How does a binder grip a surface that is part oily and part charged? The target here, a winged helix DNA-binding protein from Candidatus Nanohaloarchaeota archaeon SVXNc, presents a mostly helical site where leucines and phenylalanines lie among acidic and basic residues. Covering nonpolar groups is favorable, but taking water away from a charge is costly unless a partner replaces it.

Target sequence: MKSKTQSKARELFLKDKPTEIAIAVKRKPSLNARKISETTDTTYSHAVRVLNKMEKLDLLNSKRKGRSKKYSLTEKGDKLSEGLIETFGISPKESELERNLE

Starting binder, a nanobody (VHH): QVQLVESGGGSAQPGGSLRLSCAVSGSIDSILALGWFRQAPGKQRELVARIIKQNNRTNYADSVKGRFTISRDNGWNTVYLQSNSLKPEDSAVYYCNVLALNFEVIVVERYWGQGTQVTVSS

Structure prediction before any mutation:
Amino acid sequence: MKSKTQSKARELFLKDKPTEIAIAVKRKPSLNARKISETTDTTYSHAVRVLNKMEKLDLLNSKRKGRSKKYSLTEKGDKLSEGLIETFGISPKESELERNLE
Amino acid sequence: QVQLVESGGGSAQPGGSLRLSCAVSGSIDSILALGWFRQAPGKQRELVARIIKQNNRTNYADSVKGRFTISRDNGWNTVYLQSNSLKPEDSAVYYCNVLALNFEVIVVERYWGQGTQVTVSS
């Protein structure tokens, strides 16, 4: 038997872009939706939809700062994102590349 | 909850082959990834191979690429590790591993089998 909640959460976290969005917020907290969509190469509307679903699941906090919302992971969201990174992997060499460029 | 039982371990000669199997039962719909880890005496447990349930994408440790193949049956009730061209350094306890999403608390949980010994003669 598959619950509707399991189906919705599975649909959200088994796709490439929602996982990438969670990882992007983990790597650089306090990004707005526009920056997250650019980082993950997805449309703004899709990023906003995913971010809203994650906030509804208590995985994100948002704060209004000026005209845009800024996003950060809750403790629950951080723990989930660690598991997603393990499952799907981290983008290759981002941390090493960032260190080398600075 | 997910339960894992490994089989297929044993002894092999260098250059030989073994096929490991892992029977998977329980909440299969929650599974994100299945894989094999190994641990030799005095070493840390290391990833050998992983397969992602939703897209069949696979990852291998560099030390086994080209020699080992992870696969599964159509229902994801069994995951396999075909281990060819075995070397003495492949000797270890091999563990089946599952990463599954707990939908009540929204966290990825790790499940492990009991392990099966692979011994490759020197």
């Amino acid at each position: 038997m598959k619950s509707k909640t399991q189906s919705k959460a599975r649909e959200l976290f088994l796709k490439d872009k929602p996982t990438e969005i969670a990882i992007a917020v983990k790597r650089k907290p306090s990004l707005n939706a526009r920056k997250i969509s650019e980082t993950t190469d997805t449309t703004y509307s899709h990023a906003v939809r995913v971010l809203n679903k994650m906030e509804k699941l208590d995985l994100l906090n948002s704060k209004r700062k000026g005209r845009s919302k800024k996003y950060s992971l809750t403790e629950k969201g951080d723990k989930l994102s660690e598991g997603l990174i393990e499952t799907f992997g981290i983008s290759p060499k981002e941390s090493e590349l960032e260190r080398n460029l600075e | 909850q997910v339960q894992l039982v490994e089989s297929g371990g044993g002894s092999a000669q260098p250059g030989g082959s073994l096929r490991l199997s892992c029977a998977v039962s329980g909440s299969i719909d929650s599974i994100l990834a299945l894989g094999w880890f190994r641990q030799a005496p005095g070493k840390q447990r290391e990833l050998v191979a992983r397969i992602i349930k939703q897209n069949n994408r696979t990852n291998y440790a560099d030390s086994v690429k080209g020699r080992f193949t992870i696969s599964r049956d159509n229902g994801w009730n069994t995951v396999y590790l075909q281990s060819n061209s075995l070397k003495p350094e492949d000797s270890a306890v091999y563990y089946c591993n599952v990463l599954a999403l707990n939908f009540e608390v929204i966290v990825v949980e790790r499940y492990w089998g009991q392990g099966t010994q692979v011994t490759v003669s020197s």

Every structure and outcome below comes from computation, and none from measurement. Residues are numbered sequentially along each chain, without an antibody numbering scheme. All substitutions are in the binder, and each mutant is built from and compared with the template, the best design so far.

## Mutant 1: position 32

How would binding shift if the binder took on L32Y?

Result: It is predicted to weaken greatly. Leu32, in CDR1, packs against the target's Thr87. With tyrosine there, the binder has no reliable modelled placement, so new contacts cannot be read. The larger, hydroxyl-bearing ring may not fit the space.

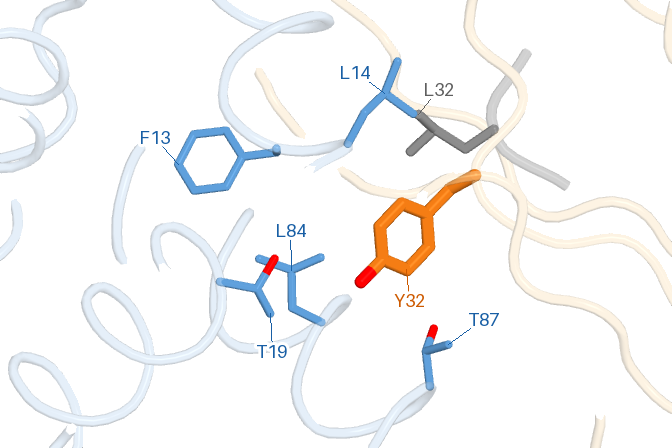
L32Y near target Phe13, Leu14, Leu84 and Thr87, with the old side chain gray, the new one orange and target residues blue. Dashes in these pictures mark polar contacts in a single prediction; the text counts only contacts that most of the models share.

## Mutant 2: positions 29, 50 and 54

After D29N/R50L/Q54M, how well does the binder bind?

Result: Probably less well, and its placement becomes uncertain. In the template's CDR2, Arg50 makes a salt bridge and a backbone hydrogen bond with target Glu86, and Gln54 rests on target Phe88. Asp29, in CDR1, only grazes target Lys2 and Arg10. Leucine cannot reproduce arginine's polar bonds, but any of the substitutions could be responsible.

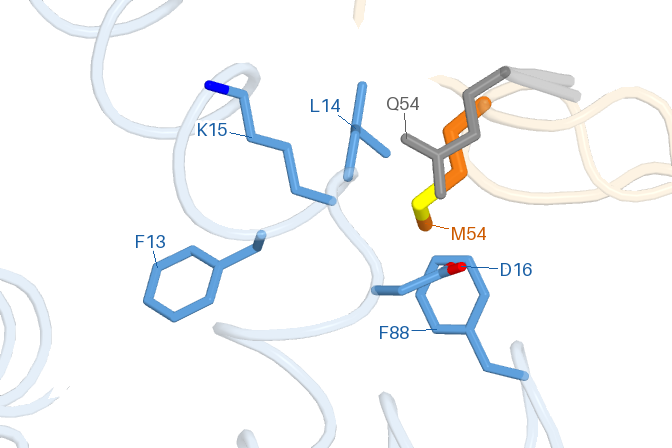
Q54M, laid onto the template's pose, near target Leu14, Lys15, Asp16 and Phe88.

## Mutant 3: positions 56, 99 and 109

Does N56G/L99F/E109Y leave affinity as it is?

Result: No, predicted affinity rises, and this mutant becomes the template. In CDR3, Phe99 lies against target Glu86 and Thr87, as leucine did. Positions 56 and 109 make no lasting contact before or after. Binder Gln54 gains packing on target Lys15, while binder Arg50 loses its hydrogen bond to the Glu86 backbone. The broader ring may cover the helix better, though this mutant alone cannot assign credit.

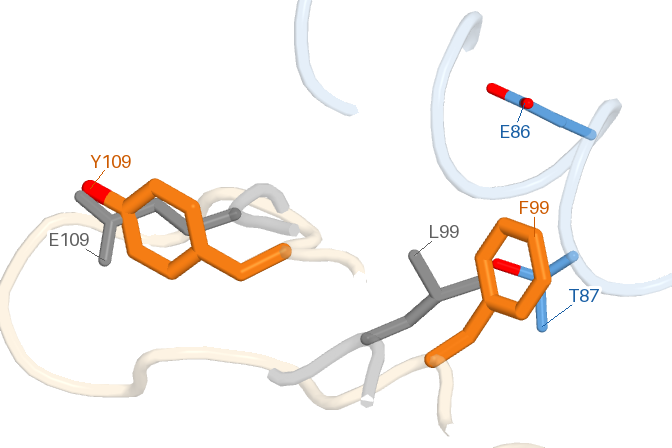
L99F and E109Y, with target Glu86 and Thr87.

## Mutant 4: positions 107 and 110

Is V107K/R110Y better or worse at binding than the template?

Result: Far worse, by prediction, with no dependable pose. In the template's CDR3, Val107 touches target Lys79, and Arg110 forms a salt bridge with target Glu86. The mutant puts a positive charge near a lysine and removes a glutamate's partner, and either could hurt.

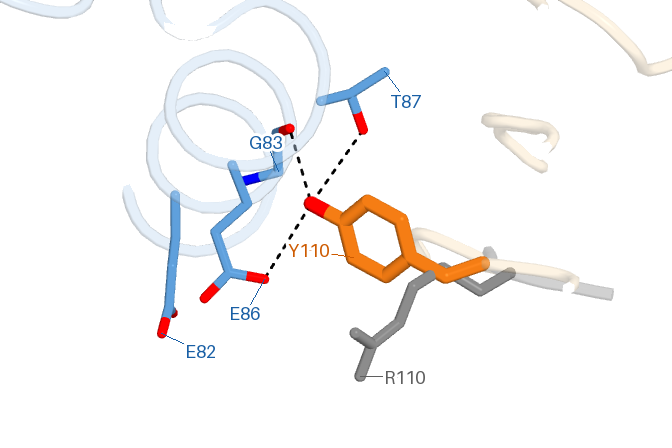
R110Y near target Glu82, Gly83, Glu86 and Thr87.

## Mutant 5: position 99

Where does F99L stand relative to the template?

Result: Far behind in predicted binding. Leucine still meets target Glu86 and Thr87, and binder Arg50 regains its backbone hydrogen bond, but binder Gln54 loses hold of target Leu14 and Lys15. This reversion isolates one substitution from mutant 3 and shows that Phe99 matters in this template, perhaps because a flat ring seats the binder better.

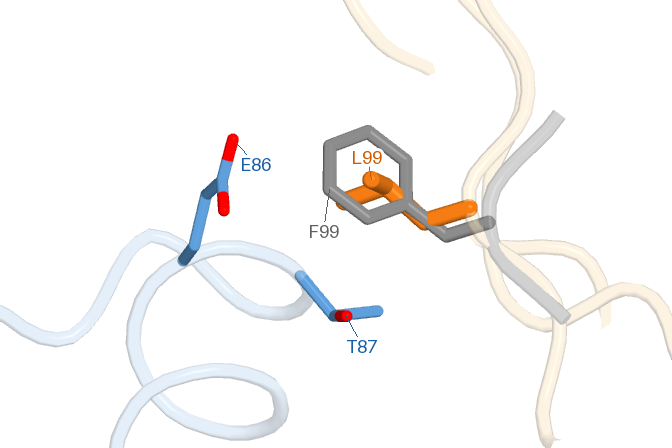
F99L beside target Glu86 and Thr87.

## Mutant 6: position 101

Imagine a binder that differs from the template only by L101F. How would its affinity compare?

Result: It is expected to be lower. Leu101, in CDR3, only brushes target Ala9, Phe13 and Leu80, whereas phenylalanine packs against them all. The added nonpolar contact looks helpful, so the contacts do not explain the loss.

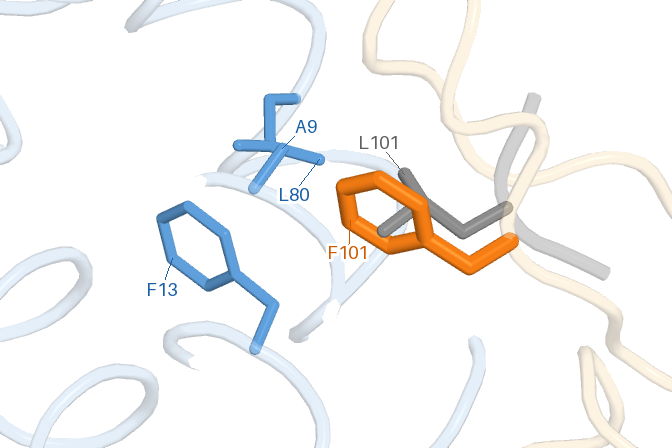
L101F with target Ala9, Phe13 and Leu80.

## Mutant 7: position 32

How would binding shift with L32M?

Result: It would likely weaken sharply. Leu32's packing on target Thr87 gives way to an unsettled pose. Methionine is nonpolar like leucine, but longer and unbranched. Taken with tyrosine, it suggests that this spot needs leucine's compact shape.

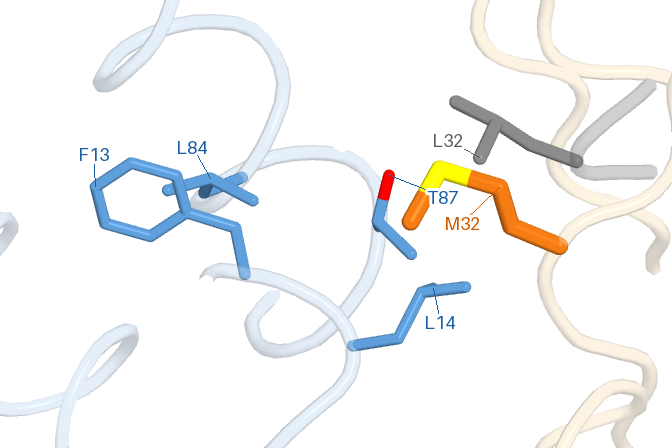
L32M near target Phe13, Leu14, Leu84 and Thr87.

## Mutant 8: position 103

After F103D, how well does the binder bind?

Result: Probably about as well as before, and the template stays. Phe103, in CDR3, lies on target Gln6, Ala9 and Arg10. Aspartate instead hydrogen-bonds to the backbone of Ser7, Ala9 and Arg10 and packs on Ser7 and Arg10. Binder Leu101 gains contact with Arg10, but binder Asp29 loses its salt bridge to that residue, and binder Val107 leaves target Lys79. The new polar bonds appear to offset the missing ring.

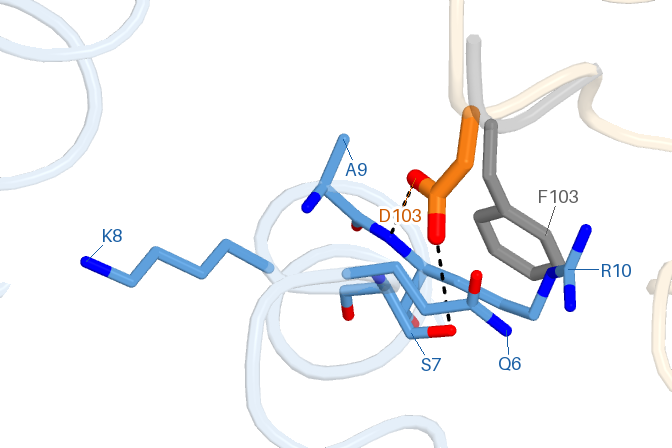
F103D with target Gln6, Ser7, Ala9 and Arg10.

## Mutant 9: position 54

Does Q54R leave affinity as it is?

Result: No, modelled affinity increases, and Arg54 joins the template. Gln54 packs on target Leu14 and Lys15 and hydrogen-bonds to Asp16, whereas arginine packs on Asp16 and Phe88. Binder Leu47 and Arg50 now reach target Ile90, and binder Ile52 reaches target Asn100, though the contact between binder Val107 and target Lys79 goes. A long, positive side chain plausibly suits an acid and an aromatic ring lying close together.

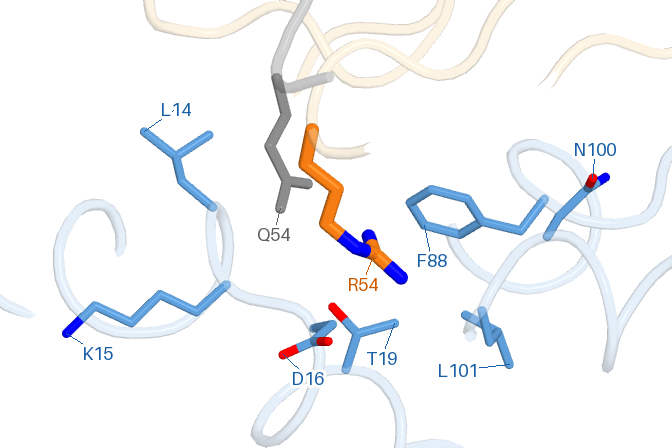
Q54R near target Leu14, Lys15, Asp16, Thr19 and Phe88.

## Mutant 10: position 103

Is F103L better or worse at binding than the template?

Result: Worse, in the prediction. Leucine keeps target Gln6, Ala9 and Arg10 but misses Leu14, which the ring reaches in this template. The binder's contacts with target Ile90 and Asn100 also disappear. Leucine may fall short because it offers neither phenylalanine's reach nor aspartate's hydrogen bonds.

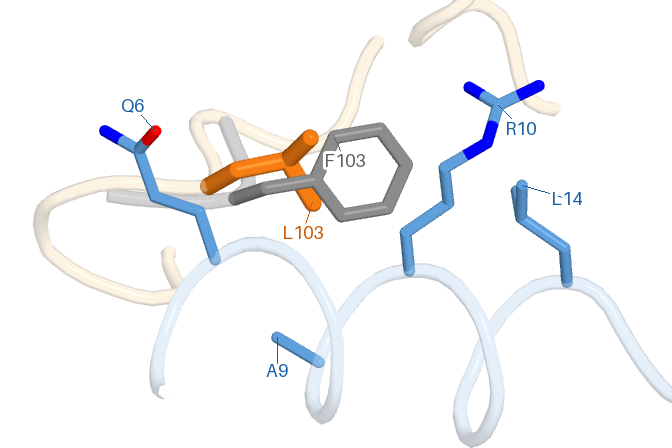
F103L with target Gln6, Ala9, Arg10 and Leu14.

## Mutant 11: positions 33 and 103

Where does A33N/F103W stand relative to the template?

Result: Far behind in predicted binding, with no trustworthy placement. Ala33, in CDR1, sits at the edge of target Thr87, while Phe103 spans target Gln6, Ala9, Arg10 and Leu14. Both replacements are larger, so crowding at either position is possible.

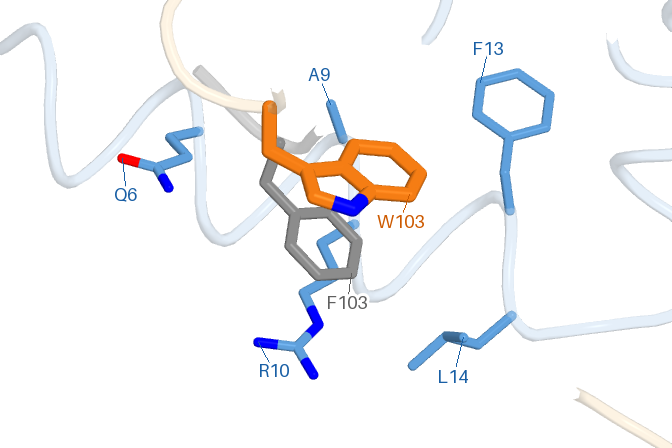
F103W near target Gln6, Ala9, Arg10, Phe13 and Leu14.

## Mutant 12: positions 99, 104 and 107

Imagine the template with F99H/E104D/V107S. How would its affinity compare?

Result: It is predicted to be roughly unchanged, so the template stays. His99 keeps the packing on target Glu86 and Thr87 and adds a hydrogen bond to Thr87, but loses Ile90. Binder Asp104 retains glutamate's hydrogen bond to target Gln6 without its packing, and position 107 remains peripheral.

Elsewhere, binder Leu32 gains target Phe88 and binder Arg50 bonds to the Glu86 backbone, while the other contacts with target Ile90 and Asn100 vanish. Gains and losses may cancel.

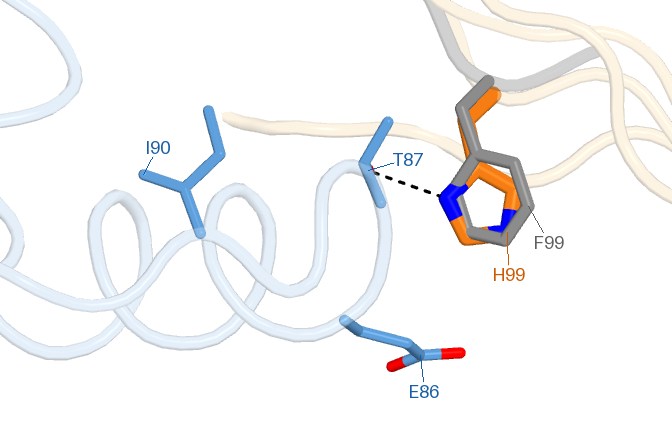
F99H with target Glu86, Thr87 and Ile90.

## Mutant 13: positions 99 and 101

How would binding shift with F99H/L101I?

Result: It would probably strengthen, and this mutant becomes the template. His99 again hydrogen-bonds to target Thr87, and Ile101 packs on target Phe13 as leucine did. The shifts elsewhere in mutant 12 recur, and binder Arg54 gains a hydrogen bond to the backbone of target Lys15.

Histidine keeps a flat ring while giving threonine a polar partner, and isoleucine may fit Phe13 more snugly. Neither is tested alone, so the credit belongs to the pair.

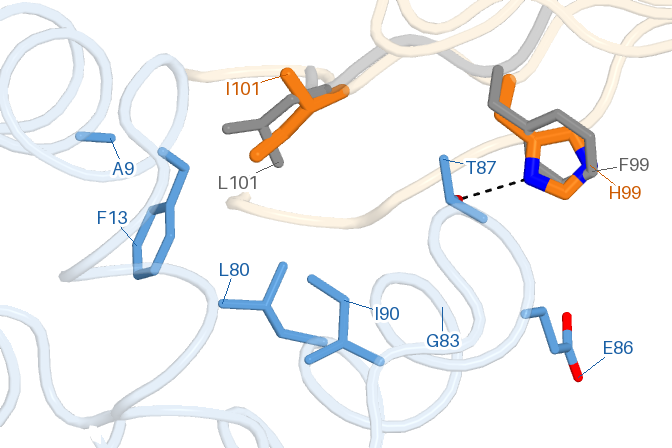
F99H and L101I with target Phe13, Leu80, Glu86 and Thr87.

## Mutant 14: positions 101, 106 and 110

After I101K/I106T/R110E, how well does the binder bind?

Result: Probably much less well, and no clear pose emerges. In the template, Ile101 rests on target Phe13, and Ile106 nestles among target Thr5, Ala9, Phe13, Leu57, Leu59, Lys76 and Leu80. Arg110 by now only skims target Glu86. The mutant brings polar groups to a largely oily patch and an acid near an acid, and these effects cannot be separated.

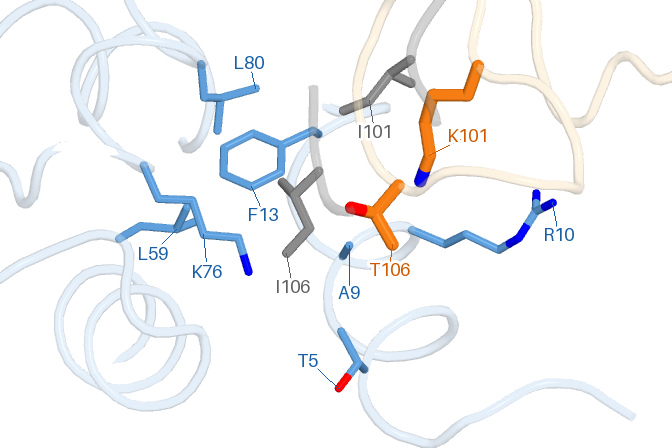
I106T and I101K, laid onto the template's pose, near target Ala9, Phe13, Leu59 and Leu80.

## Mutant 15: positions 29, 54 and 105

Does D29G/R54K/V105D leave affinity as it is?

Result: No, predicted affinity drops steeply, and the pose moves. Gly29 gives up the salt bridge to target Arg10. The template's Arg54 packs on target Lys15, Asp16, Thr19 and Phe88, hydrogen-bonds to Thr19 and the Lys15 backbone, and forms a salt bridge with Asp16. Lysine keeps only the salt bridge. Position 105 barely reaches target Lys76 either way.

Binder Arg110 gains packing on target Glu86, but the binder's Leu32, Ile101 and Glu104 lose target Phe88, Phe13 and Ser3, respectively. Charge alone may not replace arginine's broad bonding group, though the other substitutions could share the blame.

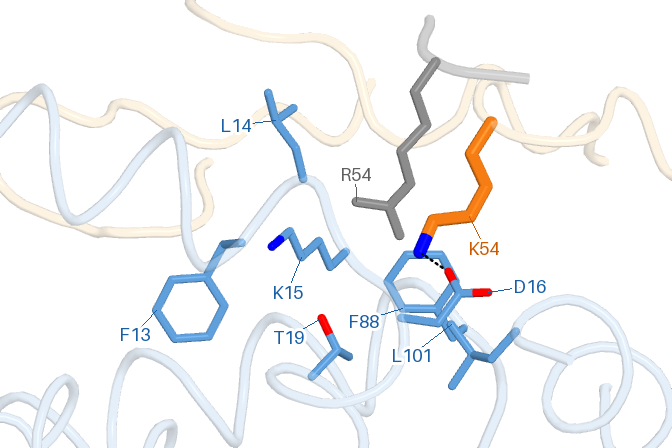
R54K near target Lys15, Asp16, Thr19 and Phe88.

## Mutant 16: positions 29, 33 and 54

Is D29I/A33Q/R54Y better or worse at binding than the template?

Result: It is predicted to be far worse. Ile29 loses target Arg10, and Gln33 only grazes target Glu86 and Thr87. Tyr54 packs on target Leu14, Lys15, Asp16 and Phe88 and hydrogen-bonds to Asp16, but cannot form a salt bridge.

Binder Arg50 trades its backbone bond from target Glu86 to Phe88, and binder Ser30 bonds to Arg10. Binder Glu104 swaps target Ser3 for Gln6, and binder Ile101 leaves Phe13. Losing both charge pairs is a plausible cause, but no substitution is isolated.

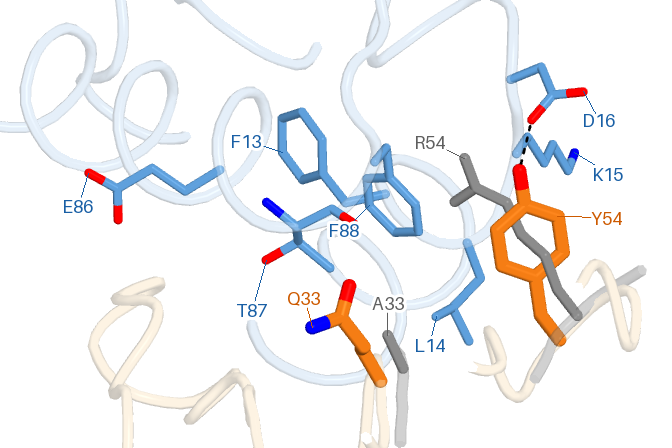
R54Y and A33Q near target Lys15, Asp16, Glu86, Thr87 and Phe88.

## Mutant 17: position 29

Where does D29R stand relative to the template?

Result: Behind in predicted binding. Asp29 pairs with target Arg10, whereas arginine finds no stable contact, and binder Glu104 loses its hydrogen bond to target Ser3. This single substitution supports a role for the acid, whose salt bridge glycine and isoleucine also fail to make.

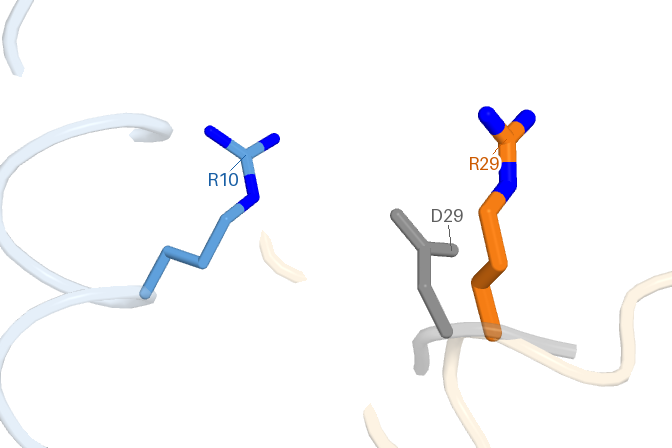
D29R with target Arg10.

## What the target wants

The best design is mutant 13, which carries Q54R/N56G/L99H/L101I/E109Y relative to the start. It is predicted to bind far better than the starting binder, and its interface is modelled with confidence.

Final sequence: QVQLVESGGGSAQPGGSLRLSCAVSGSIDSILALGWFRQAPGKQRELVARIIKRNGRTNYADSVKGRFTISRDNGWNTVYLQSNSLKPEDSAVYYCNVHAINFEVIVVYRYWGQGTQVTVSS

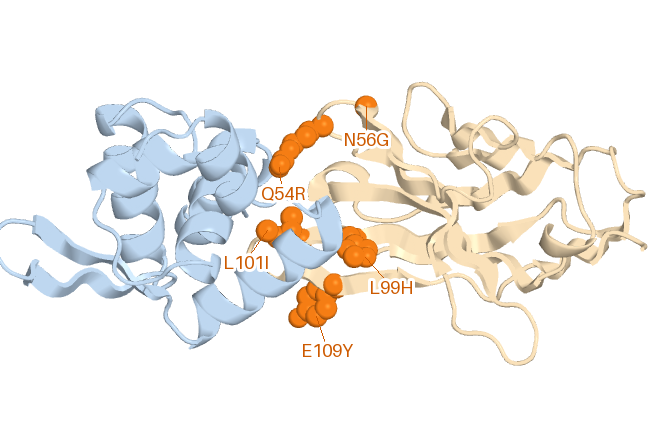
The final complex, with the target pale blue, the binder pale orange and side chains that differ from the start as orange spheres.

The predictions favor compact, branched nonpolar side chains on the target's oily surfaces: binder Leu32 on Thr87 and Phe88, Ile52 on Phe88, Ile101 on Phe13, and Ile106 in the patch around Leu57, Leu59 and Leu80. They favor a flat ring at binder position 99, where histidine can also bond to target Thr87. At binder position 103, phenylalanine serves against the target's first helix, and aspartate does comparably in an earlier template.

Around this core, the predictions favor matched polar partners: binder Asp29 for target Arg10, binder Arg54 for the region around Asp16, and binder Arg50 for the backbone of Glu86 and Thr87.

They disfavor tyrosine or methionine at binder position 32, leucine at 99 or 103, phenylalanine at 101 and arginine at 29. Polar replacements for Ile101 and Ile106, and replacements for Arg50 or Arg54, also look risky, although that evidence comes only from combined substitutions.